Mutations in a nanobody designed against a DUF3303 domain-containing protein

The target was a DUF3303 domain-containing protein from Actinomycetota.

Target sequence: MADSVLLFGWGVPIPGRETKALQVFGEAVEYFARLERDGRIEGMEPMLLEEHGGDLGGFFLIRGDHDGLAGLRGDDEFQRMVARAGLVVSNVGVVAGMTGERLQRLMAMWQEQVAELAEPAAMTAHA

Starting nanobody binder, numbered sequentially along the chain: QVQLQESGGGLVQAGGSLRLSCAASGRTEDIFAMAWFRQTPGKEREFVAAIILVRDLTLYADSVKGRLTISRGNAKNTVSLQMNVLKPDDTAVYYCAALAKGDSFSDIYWGQGTQVTVSS

All structures and binding effects reported here were computed, not observed experimentally.

(1) The first trial considered L99F, in the binder's CDR3. Relative to the starting design, predicted affinity was greatly raised. Leucine had packed against target helix residues L22 and Q23, and phenylalanine kept both while reaching T19. Binder I52 and V54 also gained contacts with target F25 and E30, respectively. The broad nonpolar ring probably covered this stretch of helix more fully. This variant became the reference, the best design so far and the basis for further mutation.

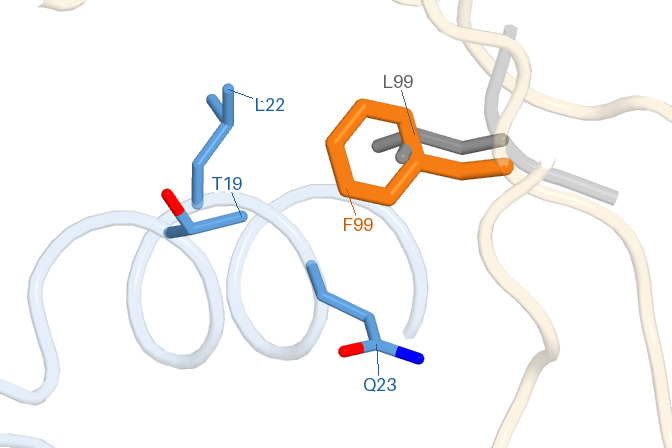
L99F beside target T19, L22 and Q23, with the old side chain in gray, the new one in orange and target residues in blue. In every panel, a dashed line is a polar contact in that particular model; the discussion ignores those that don't recur across predictions.

(2) With L59W, in CDR2, predicted binding went down sharply. Leucine had rested against target F25, whereas the tryptophan variant could not be placed on the target with confidence. The bulky indole may have been too large for the site, although no reliable structure was available to show this. L59 was retained.

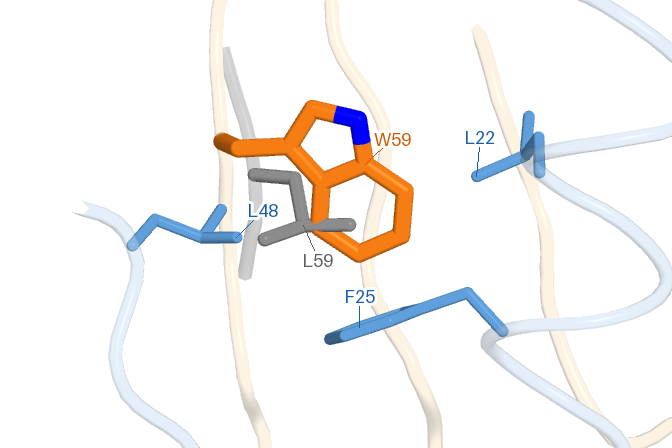
L59W with target L22, F25 and L48.

(3) Computed affinity after I108V, in CDR3, stood below that of the reference. Both side chains lay against target Q23, so the contacts offered no clear explanation. Valine is one carbon smaller and may have covered the glutamine less completely. I108 was kept.

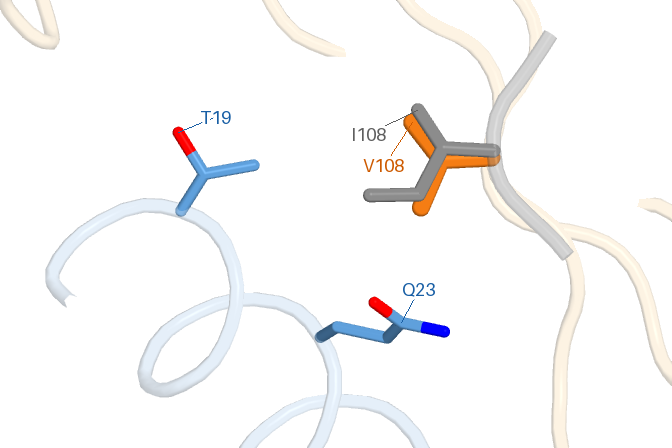
I108V with target T19 and Q23.

(4) Modelling V54P, in CDR2, suggested much poorer binding. Valine had packed against V29, E30 and A33 of the target helix, but the proline variant yielded no dependable binding arrangement. Proline restricts the backbone and lacks an amide hydrogen, so it may have distorted the loop as well as removing the branched side chain. It was not adopted.

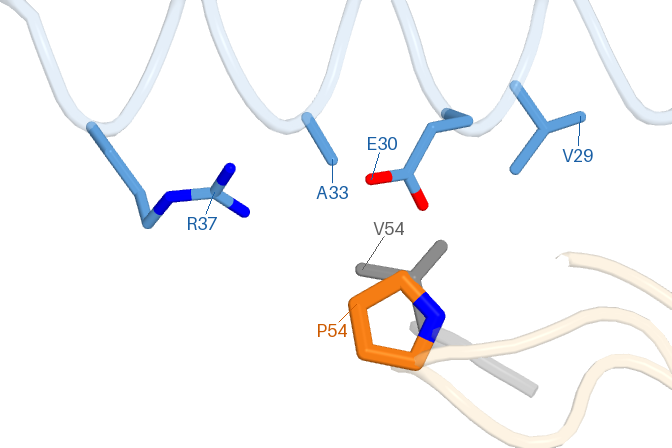
V54P, laid onto the earlier design's pose, with target V29, E30, A33 and R37.

(5) V54A probably impaired binding, according to the prediction. Alanine lost valine's contact with target V29 and only grazed E30 and A33. Binder F32 gained a contact with target E30, while binder F99 lost its contact with target T19. A lone methyl group seemed too small to span this patch of helix, and V54 remained.

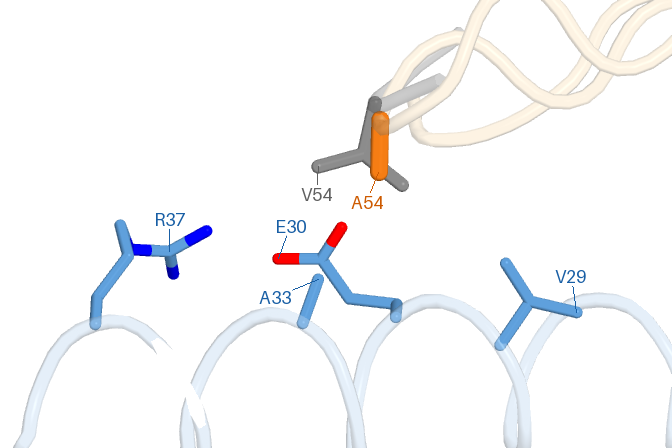
V54A with target V29, E30, A33 and R37.

(6) The predicted effect of F105L, in CDR3, was to leave binding about as it was. Phenylalanine had leaned on target R84, which leucine scarcely reached, and the backbone of binder S106 lost a hydrogen bond to target E27. Neither interaction therefore appeared to contribute much. The reference was unchanged.

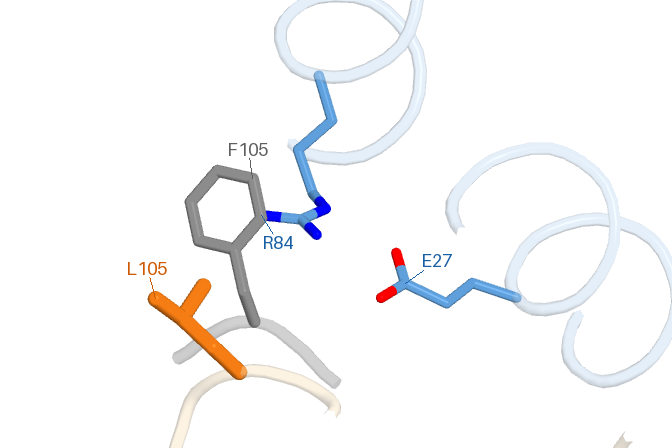
F105L with target E27 and R84.

(7) For L57Y, in CDR2, modelled affinity was greatly lowered relative to the reference. Leucine had packed against target F25 and P46; tyrosine kept P46 but exchanged F25 for V29. Binder R55 lost both its contact with target V29 and its hydrogen bond to the backbone of target strand residue M44. Binder V54 also left target E30, which binder F32 now touched. The larger ring may have dislodged the neighbouring loop residues, and the mutation was discarded.

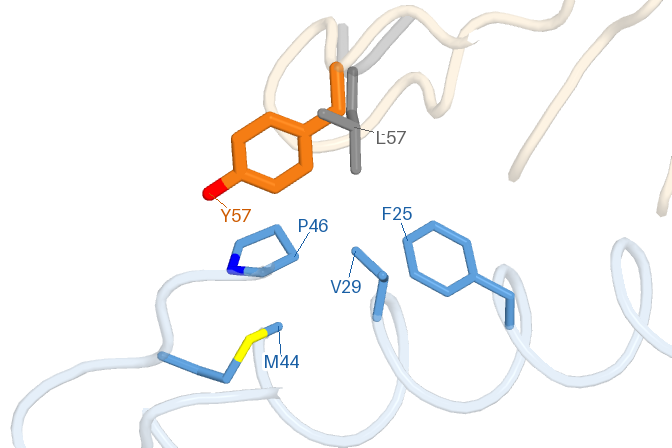
L57Y with target F25, V29, M44 and P46.

(8) With F105G, predicted binding went up. The packing against target R84 disappeared, glycine only brushed target E27, and binder F99 lost its contact with target T19. These changes did not explain the gain. Since leucine had made little difference here, the benefit may have come from glycine's backbone freedom or lack of bulk, allowing CDR3 to settle more comfortably. L99F/F105G became the reference.

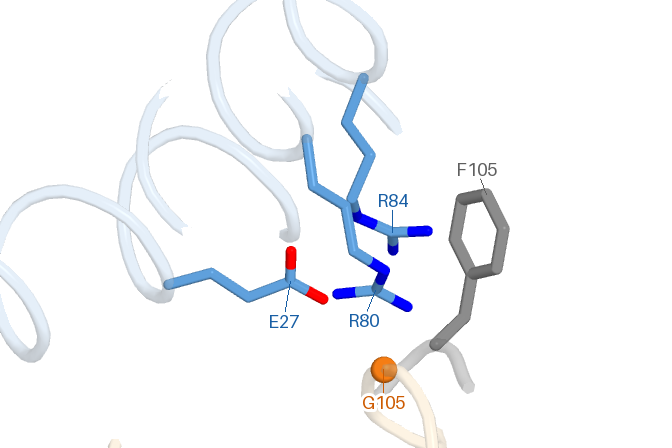
F105G with target E27, R80 and R84.

(9) Predicted affinity after S106T, in CDR3, fell far below that of the new reference. Serine had hydrogen-bonded to target Q23 through both backbone and side chain, and had bonded to and packed against target E27. Threonine packed against Q23 and bonded to its backbone, but lost E27. The whole binder shifted: its F47 moved from target L22 to E18, its L57 reached target M47 and L48, and its F32 and I52 left target E27 and V29, respectively. The added methyl group may have kept the hydroxyl from adopting serine's geometry. S106 was retained.

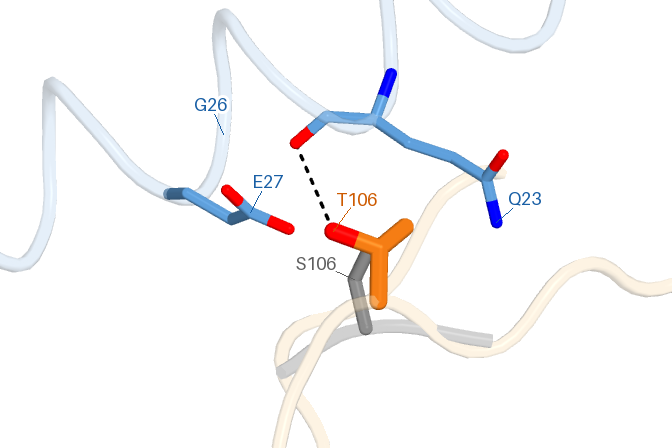
S106T with target Q23, G26 and E27, the old binder laid onto the new pose.

(10) Calculations on I52T, in CDR2, pointed to much poorer binding. Isoleucine had lain over target G26 and V29, while no reliable complex emerged with threonine. A glycine leaves an exposed patch of helix that a nonpolar side chain can cover, and the shorter, polar threonine was presumably ill suited to this role. I52 stayed.

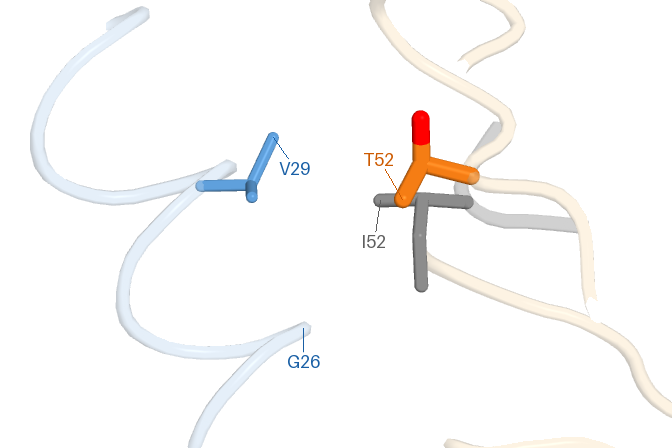
I52T with target G26 and V29.

(11) S106A was expected to impair binding severely. Alanine packed against target Q23 and kept the backbone hydrogen bond to it, but could not replace serine's side-chain bonds to target Q23 and E27. The binder shifted again, losing the same contacts with target L22, E27 and V29 as with threonine, while gaining others with E18, E45 and L48. Together, the two substitutions suggested that a small, unbranched side chain with a hydroxyl held the binder in register. The reference was kept.

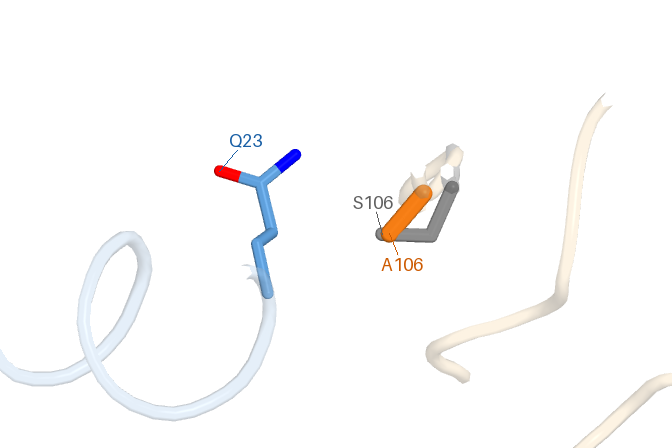
S106A with target Q23, the old binder laid onto the new pose.

(12) The computed effect of F99Y was to weaken binding. Tyrosine preserved phenylalanine's packing against target L22 and Q23 and added a hydrogen bond to the backbone of target T19. Binder W110 also reached T19, and binder K101 formed a salt bridge with target E30. These additions left the decline unexplained, though partly burying the hydroxyl may have cost more than its bond returned. F99 was retained.

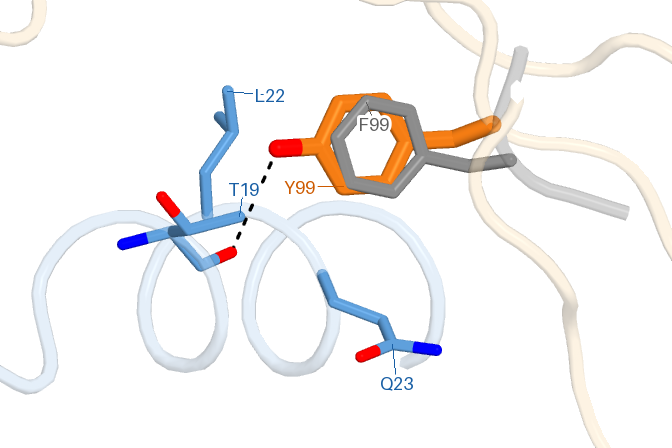
F99Y with target T19, L22 and Q23.

(13) For L57I, predicted affinity was neither appreciably raised nor lowered. Like tyrosine, isoleucine kept target P46 and traded F25 for V29, so that exchange alone was unlikely to explain tyrosine's result. A leucine-sized aliphatic group seemed to be what fitted here. Binder R55 and K101 gained salt bridges with target E36 and E30, respectively, without net benefit, and the reference stood.

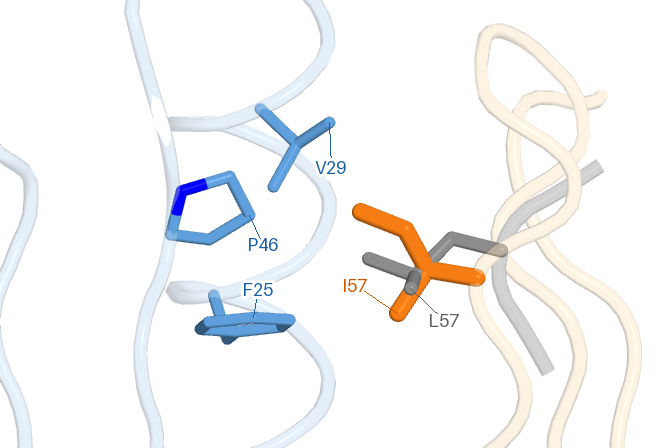
L57I with target F25, V29 and P46.

(14) With F32V, in CDR1, modelled binding dropped steeply. Phenylalanine had spanned target G26, E27 and E30, whereas valine missed E27. Binder S106 lost a hydrogen bond to target Q23 and its packing against E27. Target T19 passed from binder F37 to F99, and binder V54 regained target V29. The ring probably both covered the helix and supported the interactions of S106, so F32 was kept.

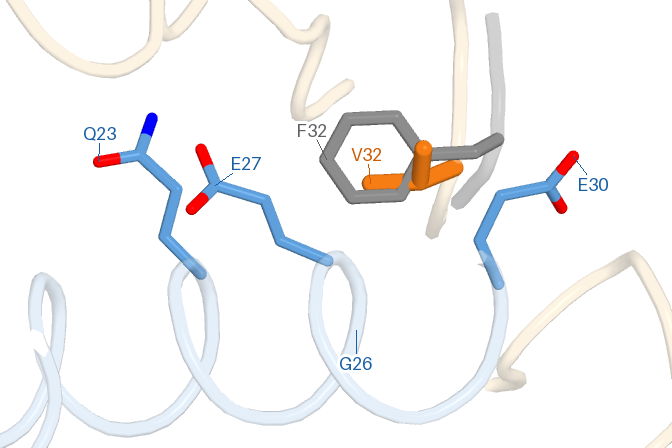
F32V with target Q23, G26, E27 and E30.

(15) Computed affinity after F99G lay far below that of the reference. The ring that had packed against target L22 and Q23 was removed entirely, and the variant had no convincing placement on the target. This agreed with the leucine and tyrosine results in suggesting a need for a large, wholly nonpolar side chain. The mutation was rejected.

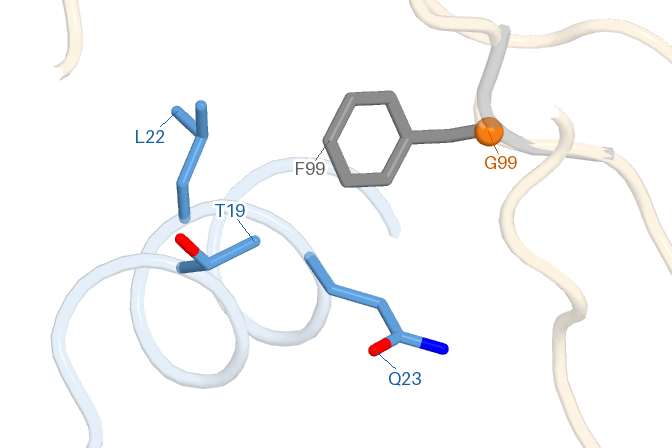
F99G, laid onto the earlier design's pose, with target T19, L22 and Q23.

The best design overall was L99F/F105G. It was predicted to bind far better than the starting nanobody, and its interface was modelled with moderate confidence.

Final sequence: QVQLQESGGGLVQAGGSLRLSCAASGRTEDIFAMAWFRQTPGKEREFVAAIILVRDLTLYADSVKGRLTISRGNAKNTVSLQMNVLKPDDTAVYYCAAFAKGDSGSDIYWGQGTQVTVSS

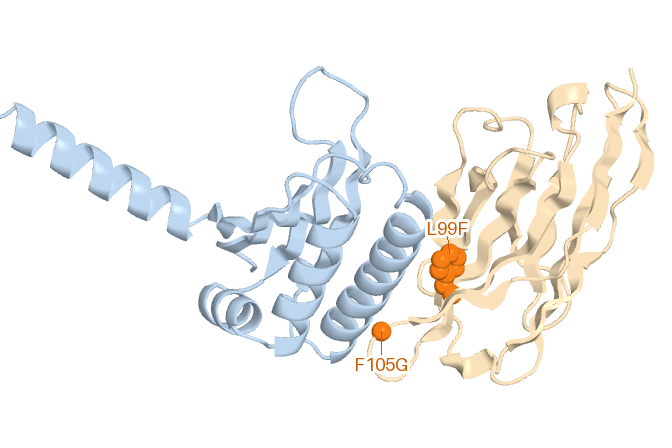
The final complex, with the target in pale blue, the binder in pale orange and the side chains that differ from the start as orange spheres.

The predictions favored a binder that covered the target helix from T19 to A33 with closely fitted nonpolar side chains. Phenylalanine was preferred at binder position 99, over target L22 and Q23, and at position 32, over target G26, E27 and E30. Aliphatic residues suited the other packing sites tested: binder I52 over target G26 and V29, V54 over E30 and A33, I108 on Q23, L59 on F25, and leucine or isoleucine at position 57 beside target P46. The key polar residue was binder S106, hydrogen-bonded to target Q23 and E27, with glycine preferred just before it. Binder F37, F47 and A50 packed around target L22, and binder R55 bonded to the backbone of target M44, but these four were never varied.

The predictions argued against shrinking binder positions 32, 54, 99 or 108, placing large aromatics at 57 or 59, introducing threonine at 52, proline at 54 or tyrosine at 99, and replacing S106 even with a close relative. Additional hydrogen bonds and salt bridges did not guarantee better predicted binding; the calculations favored preserving the nonpolar fit and the serine anchor.